Engineer: The surface our nanobody covers is a patch of strands, loops and a little helix on a quercetin dioxygenase-like cupin family protein from Actinomycetes.

The target sequence is: MAVVRATAEPVEMHGFRFTPLASPSRGTTTLAMWTVTAPPGASSPRHSMTEEEVLLVQRGRVVAHVGDASWELAAGDGVVVPPGEEFLLDNPFDEPADLLACTTAGMRARVGGAEITPPWAL

The starting nanobody, numbered sequentially rather than by an antibody scheme, is: QVQLQESGGGLVQAGGSLRLSCAASGRTSSIKSVGWFRQAPGKEREFVATVFWKIPMEVYADFVKGRFTLSRDNAKNMVYLQMNSLKPEDTAVYYCGASNRNLWLNREEEYDYWGQGTQVTVSS

This is the structural model for those sequences.
């Protein structure tokens, strides 16, 4: 049993802010969850993950690019990104967006020819 | 405003090891990441590895395959690249670069400062 407190410091990468919530170092065994803040104009690198990722929009709007398809998502909407699928999160709008992200503990990301273990999921 | 100096290159036989160092001086408090790139004769400069000053994350190019390890000494403004199990294909000039940003940097245009490079030669 663990209590998750809203006290973690955000990590800023590529203009986005990632705030750990529930992860193995914070008391989980199988899940990793964090929040994402996407400022106006922010765009992530194109990347894929080794595990399924679910993103839920809590505030604002984003465009989710999954493979060749794109989806505008508003608060209450979400996207399921399969393992290995190329993904890019984009906020081309003039307001910030907040998202909740969830995946399997042990997830790794790939960006170009490199593999990354995101610290907000550890 | 930031100067970078690589050292530790040299000639080594295949299977050997070298430890490269990147020393940062000048206005180093603004540095957020340090990356290693390499350039073989006739080839484009390619990404090797990146470490971040305050984020516990290291990024390695796929060809590294666990053979290279980054470490850092923030007090001395030093980044090290331990290179093990070296192959002739690793022969190149190795450059360190520094960025004032936390980016997933595998592209050289994202780095703001560069060293002069250190030659690594791996003989068969």
């Amino acid at each position: 049993m663990a209590v998750v407190r809203a006290t973690a410091e955000p990590v800023e990468m590529h203009g986005f802010r990632f705030t750990p919530l529930a992860s193995p170092s914070r008391g989980t065994t199988t899940l990793a969850m964090w929040t994402v803040t996407a400022p106006p104009g922010a765009s992530s690198p194109r990347h894929s993950m080794t595990e399924e990722e679910v993103l839920l929009v809590q505030r604002g709007r984003v465009v989710a690019h999954v493979g060749d398809a794109s989806w505008e998502l508003a608060a209450g909407d979400g996207v399921v990104v399969p393992p290995g699928e190329e993904f890019l999160l984009d906020n081309p709008f003039d307001e910030p967006a907040d998202l909740l992200a969830c995946t399997t503990a042990g997830m790794r990301a790939r960006v170009g020819g490199a593999e990354i273990t995101p610290p907000w999921a550890l | 405003q930031v100067q970078l100096q690589e050292s530790g290159g040299g000639l080594v036989q295949a299977g050997g090891s070298l430890r490269l160092s990147c020393a940062a001086s000048g206005r180093t408090s603004s540095i957020k990441s340090v990356g290693w790139f390499r350039q073989a004769p006739g080839k484009e400069r390619e990404f090797v590895a990146t470490v971040f000053w305050k984020i516990p994350m290291e990024v390695y190019a796929d060809f590294v395959k666990g053979r290279f390890t980054l470490s850092r000494d923030n007090a001395k403004n030093m980044v090290y690249l331990q290179m093990n199990s070296l192959k002739p294909e690793d022969t190149a000039v190795y450059y360190c670069g520094a960025s004032n940003r936390n980016l997933w940097l595998n592209r050289e245009e994202e780095y703001d400062y560069w060293g002069q490079g250190t030659q690594v030669t791996v003989s068969s």

How does it sit on that patch?

Analyst: Every structure and outcome here is a computed prediction, not a measurement. In the binder's CDR2, Phe52, Ile55 and Met57 gather around target Met13, with Ile55 also reaching Val11, and Met57 reaching Ile116 and Pro119. Binder Val59 rests on target Ile116. Framework Asp62 forms a salt bridge with target Arg110 and a backbone hydrogen bond with Gly113.

In CDR3, Asn102 hydrogen-bonds to the target backbone at Glu12 and His14, Leu103 leans on His14, and Trp104 lies against Met13, Pro45, His47, Val111 and Ile116. Each trial is compared with the incumbent, the best design so far.

Engineer: Does predicted binding get worse or better with N102L/W104N?

Analyst: Much worse, most likely. The model finds no convincing pose. Leucine cannot make the side-chain hydrogen bond from binder Asn102 to target Glu12, and a small, polar asparagine is a poor substitute for Trp104 on a largely hydrophobic surface. Either mutation could be responsible.

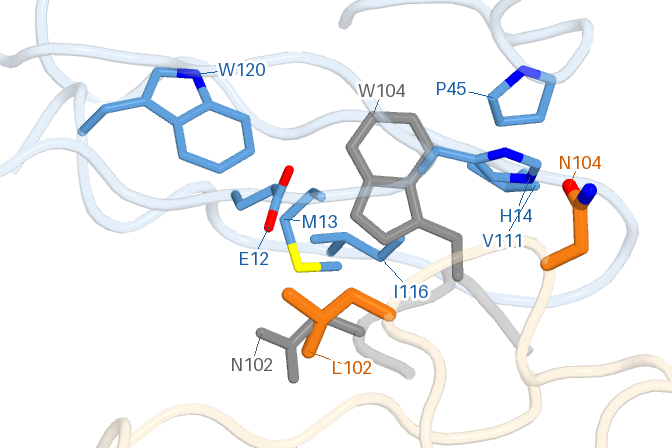
N102L/W104N laid onto the earlier design's pose near target Glu12, Met13, His14 and Val111, with old side chains gray, new ones orange and target residues blue. Here and below, any dashes link polar atoms that lie close in one sampled model; the text goes by what most predictions agree on, which may be fewer bonds.

Engineer: How does E110D compare with the incumbent in expected affinity?

Analyst: It is predicted to outperform it, and becomes the incumbent. Binder position 110, in CDR3, has no steady target contact as glutamate or as the shorter aspartate. Elsewhere, binder Leu105 gains contact with target Val111, so the mutation may act indirectly through the loop's shape.

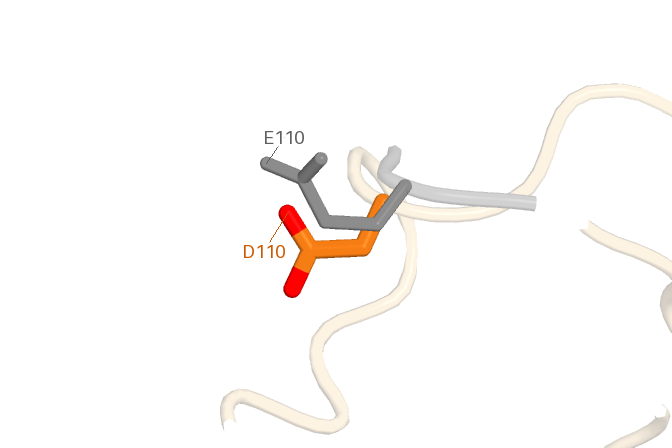
E110D, with no target residue close enough to be drawn.

Engineer: If we make W104F, do we lose affinity?

Analyst: Yes, predicted affinity falls. In the incumbent, Trp104 also reaches target His14 and Trp120. Phenylalanine keeps the backbone hydrogen bond to His14 and most of the packing, but loses His47 and Trp120. A single ring seems too small to span the site that tryptophan's fused rings cover.

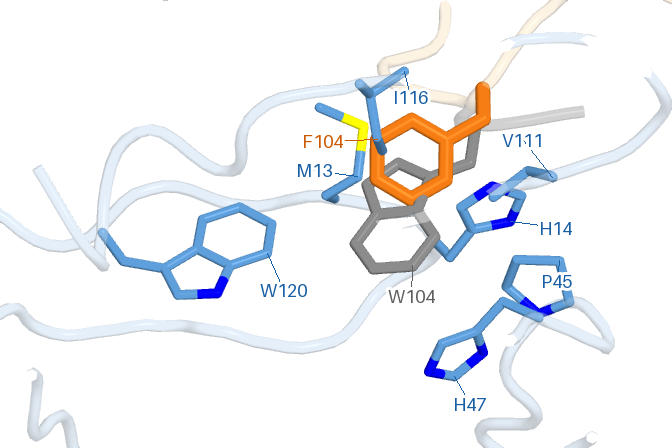
W104F among target Met13, His14, Pro45, His47, Val111, Ile116 and Trp120.

Engineer: What's the binding outcome of F52L/L105E?

Analyst: A large predicted reduction, with no reliable pose. In the incumbent, binder Phe52 lies against target Met13, while Leu105 touches His14, Pro45 and Val111 and hydrogen-bonds to His14 through its backbone. The pair removes an aromatic ring and brings a charge to mostly nonpolar neighbours. Both could be costly, but this trial cannot separate them.

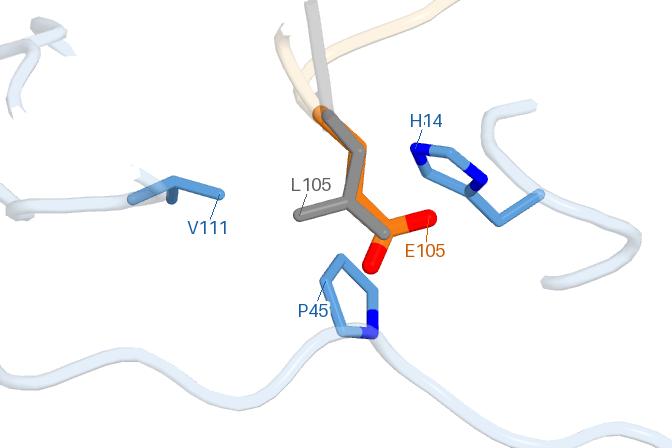
L105E beside target His14, Pro45 and Val111.

Engineer: Gain, loss or no change from W53L/N106G?

Analyst: A predicted gain, and both mutations are carried forward. Neither binder position, 53 in CDR2 or 106 in CDR3, steadily touches the target before or after, so contacts don't explain it. Glycine allows backbone angles that other residues resist and might help CDR3 settle, but neither mutation can take the credit from this pair alone.

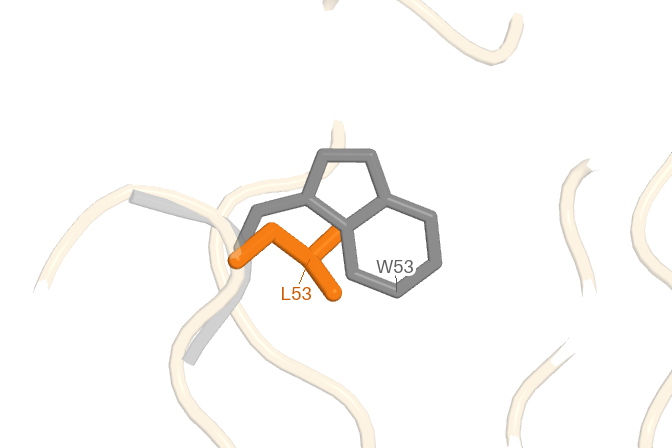
W53L, with no target residue near enough to show.

Engineer: Is V34I/S99M expected to make binding worse or better?

Analyst: Better, most likely, and the pair joins the incumbent. Binder positions 34 in CDR1 and 99 in CDR3 make no lasting target contact in either form. Larger hydrophobic side chains might improve packing within the nanobody, though that is a guess and their separate effects are unknown.

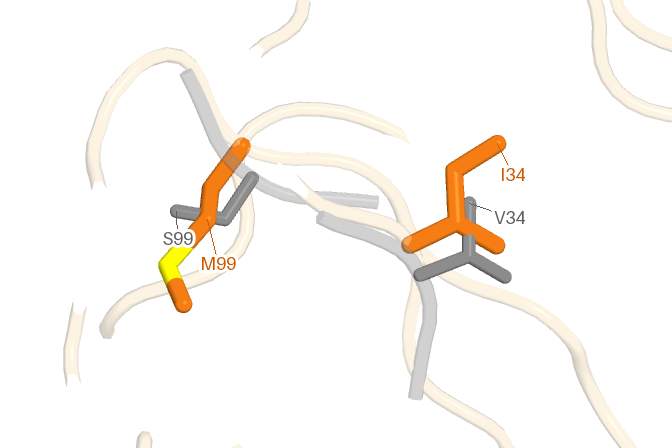
V34I/S99M, with no target residue within drawing range.

Engineer: Where does I55L/N102I stand against the incumbent?

Analyst: Its predicted affinity falls far short. Binder Leu55 touches target Val11 just as isoleucine does. Ile102 rests against Glu12 and Met13 and keeps the backbone bond to His14, but cannot make asparagine's side-chain bond to Glu12.

The incumbent's salt bridge between binder Lys32 and target Glu12 also disappears, as does the contact of Trp104 with His47. Weaker polar anchoring along this target strand is a plausible cause, although two positions change.

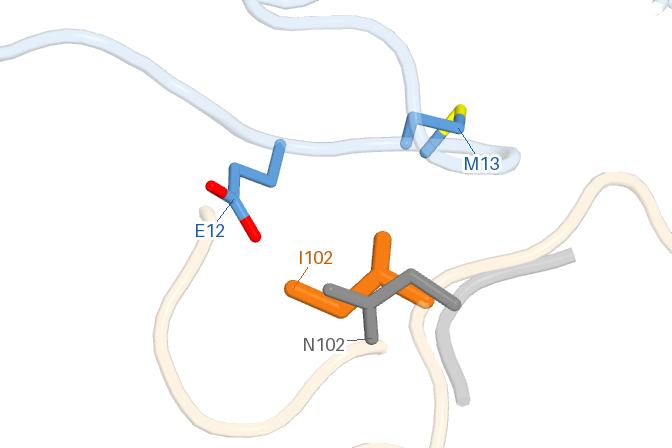
N102I next to target Glu12 and Met13.

Engineer: Do we lose affinity with I55L/P56M?

Analyst: Yes, it is predicted to fall. Leu55 again keeps the contact with target Val11. Binder Pro56 only grazes target Pro119, and methionine makes no steady contact. Losing proline's rigidity may loosen CDR2, or leucine may fit less well. Since I55L appears in both trials, the steeper drop in the previous one points toward N102I without isolating it.

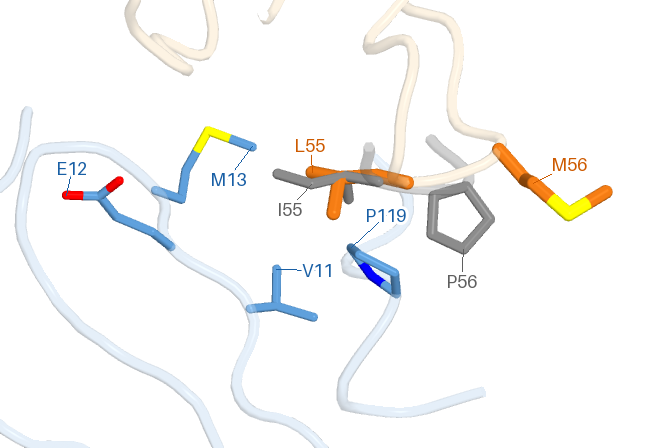
I55L/P56M near target Val11, Glu12, Met13 and Pro119.

Engineer: What does V59Y do to binding?

Analyst: The prediction is a reduction. Binder Val59 sits against target Ile116, and tyrosine keeps that contact while adding Ala114. The extra contact doesn't explain the result. A compact hydrophobic side chain may simply suit this spot better than a bulky ring with a hydroxyl.

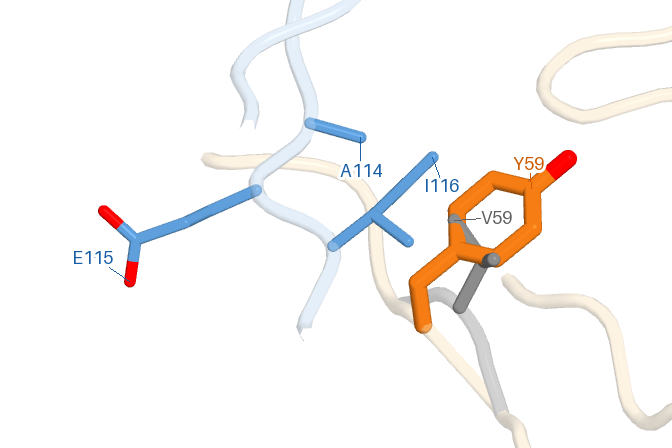
V59Y alongside target Ala114, Glu115 and Ile116.

Engineer: Gain, loss or no change from F52S?

Analyst: A large predicted loss. Binder Phe52 presses on target Met13, whereas serine has no steady contact, and a new touch between binder Leu105 and target Ala114 doesn't compensate. Aromatic rings pair well with methionine's polarizable, sulfur-containing side chain. This single mutation suggests the ring matters, which also fits the result for F52L/L105E.

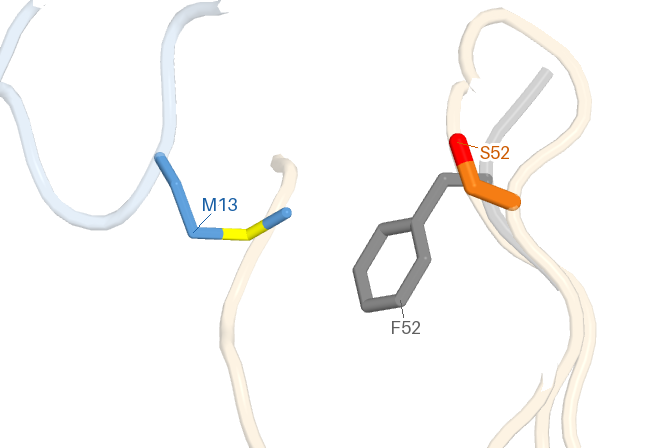
F52S with target Met13.

Engineer: Which way does binding go with N102S/L103P?

Analyst: It is most likely much worse, and no dependable pose emerges. Serine is polar but may be too short to reproduce the bond from binder Asn102 to target Glu12. Proline removes the leucine side chain lying on target His14 and constrains the CDR3 backbone. Their effects can't be told apart.

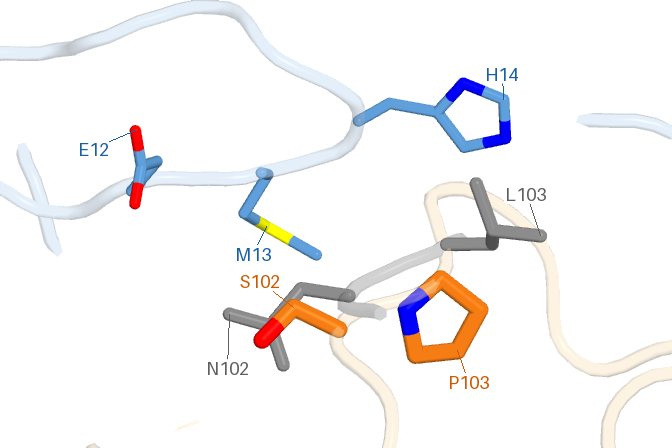
N102S/L103P by target Glu12, Met13 and His14.

Engineer: How does I55W compare with the incumbent?

Analyst: It falls short in predicted affinity. Binder Ile55 touches target Val11, while tryptophan spreads across Val11, Glu12 and Met13. Wider coverage brings no benefit, perhaps because the ring crowds a strand that other binder residues already hold.

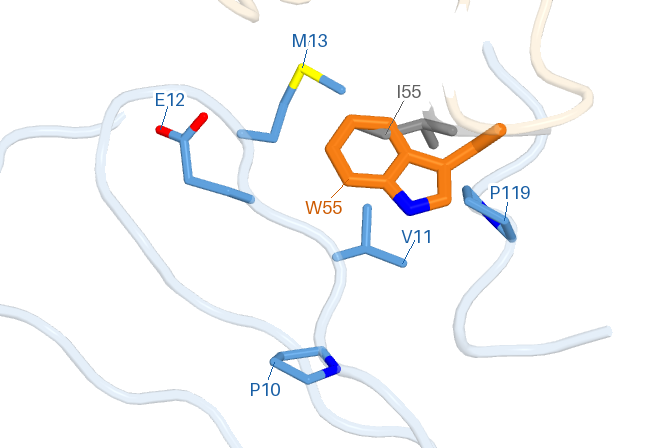
I55W near target Pro10, Val11, Glu12, Met13 and Pro119.

Engineer: If we make N102Y/W104I, does affinity drop?

Analyst: Yes, the model expects it to. Binder Tyr102 touches target Glu12 and Met13 and keeps the backbone bond to His14, but the side-chain bond to Glu12 goes, along with the salt bridge from binder Lys32.

Ile104 retains target Met13, His14, Val111 and Ile116, but loses the incumbent's reach to Pro45, His47, Ala109 and Trp120. Binder Leu105 picks up target Gly112. Both mutations give up interactions, so either may contribute.

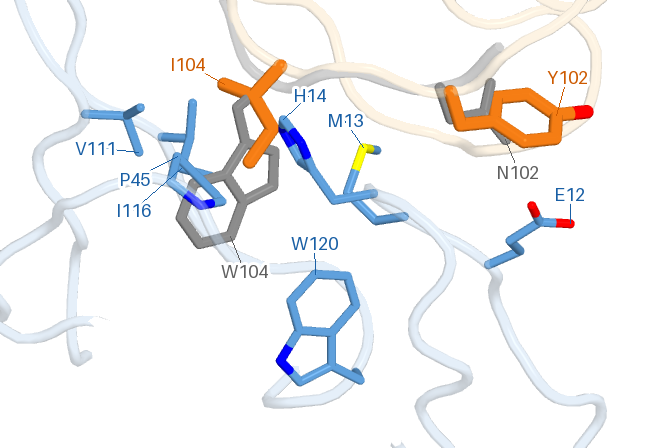
N102Y/W104I among target Glu12, Met13, His14, Pro45, Val111, Ile116 and Trp120.

Engineer: What's the outcome for N100K/L105D?

Analyst: A reduction in predicted binding. Binder position 100, in CDR3, has no steady target contact either way. Asp105 keeps leucine's contact with target Val111 and adds Pro45, but these nonpolar partners offer a carboxylate little in return for shedding water. That is a reasonable explanation, though an indirect effect of the lysine remains possible.

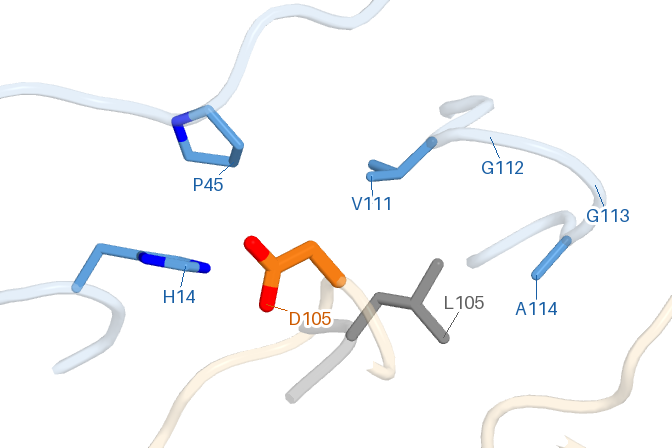
L105D near target His14, Pro45, Val111 and Gly112.

Engineer: Gain, loss or no change from N102H/L105F?

Analyst: Loss, and the model predicts a large one, with no credible pose. Histidine can hydrogen-bond, but its geometry may not match that of binder Asn102 at target Glu12. Phenylalanine is hydrophobic like Leu105, but may be too bulky beside target Val111. Neither explanation is tested separately.

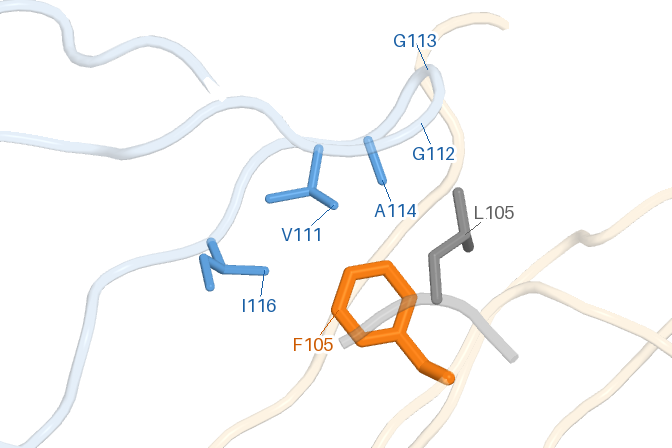
L105F beside target Val111, Gly112, Gly113, Ala114 and Ile116.

Engineer: Does binding get worse or better with G106N?

Analyst: Worse, most likely. Binder Gly106 has no steady target contact, and the restored asparagine just brushes target Val111. Neighbouring Leu105 trades Val111 for His14 and Pro45, while binder Pro56 settles against target Pro119.

This reversal isolates one half of W53L/N106G and shows that the predictions prefer glycine here, possibly because it lets Leu105 sit against Val111. Whether W53L helps remains open.

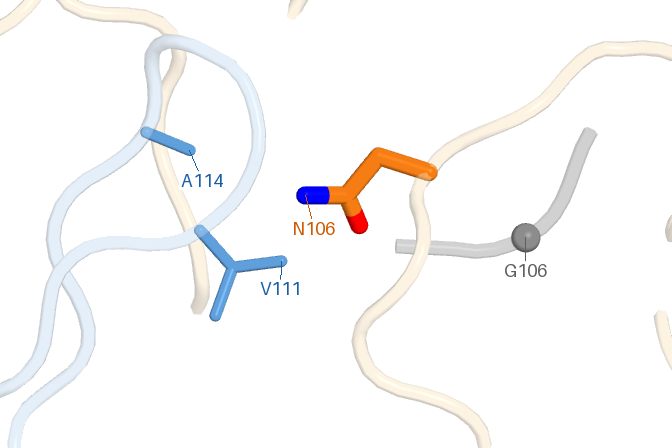
G106N near target Val111 and Ala114.

Engineer: Which design comes out best overall?

Analyst: The incumbent carrying V34I/W53L/S99M/N106G/E110D. Its modelled interface is confident and its predicted binding is far better than the starting design's, although none of the five mutated residues steadily touches the target.

Its sequence is: QVQLQESGGGLVQAGGSLRLSCAASGRTSSIKSIGWFRQAPGKEREFVATVFLKIPMEVYADFVKGRFTLSRDNAKNMVYLQMNSLKPEDTAVYYCGAMNRNLWLGREEDYDYWGQGTQVTVSS

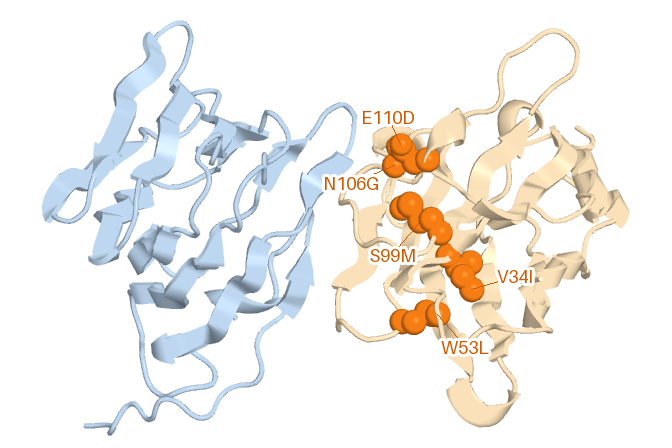
The whole final complex, with the target pale blue, the binder pale orange and the side chains that differ from the start shown as orange spheres.

Engineer: So what does this target want from a binder?

Analyst: The predictions favor hydrophobic cover around target Met13, Val111 and Ile116, held by a few polar anchors. The clearest preferences are binder Phe52 against Met13 and Trp104 spanning the site out to His47 and Trp120. They also favor moderately sized aliphatic side chains, with binder Ile55 on target Val11 and Val59 on Ile116.

Binder Asn102 appears well matched to the target backbone at Glu12 and His14, and Leu105 to target Val111. Every variant replacing either fares worse in the model, though always with a second mutation present. Binder Met57, Leu103 and the salt bridges from Lys32 to target Glu12 and Asp62 to target Arg110 complete the interface, but their individual worth is untested.

The predictions argue against shrinking binder positions 52 or 104, placing large rings at 55 or 59 and, less certainly, putting an acid at 105. They favor keeping the contacting residues and refining the positions behind them, as with Gly106 and Asp110 in the binder's CDR3.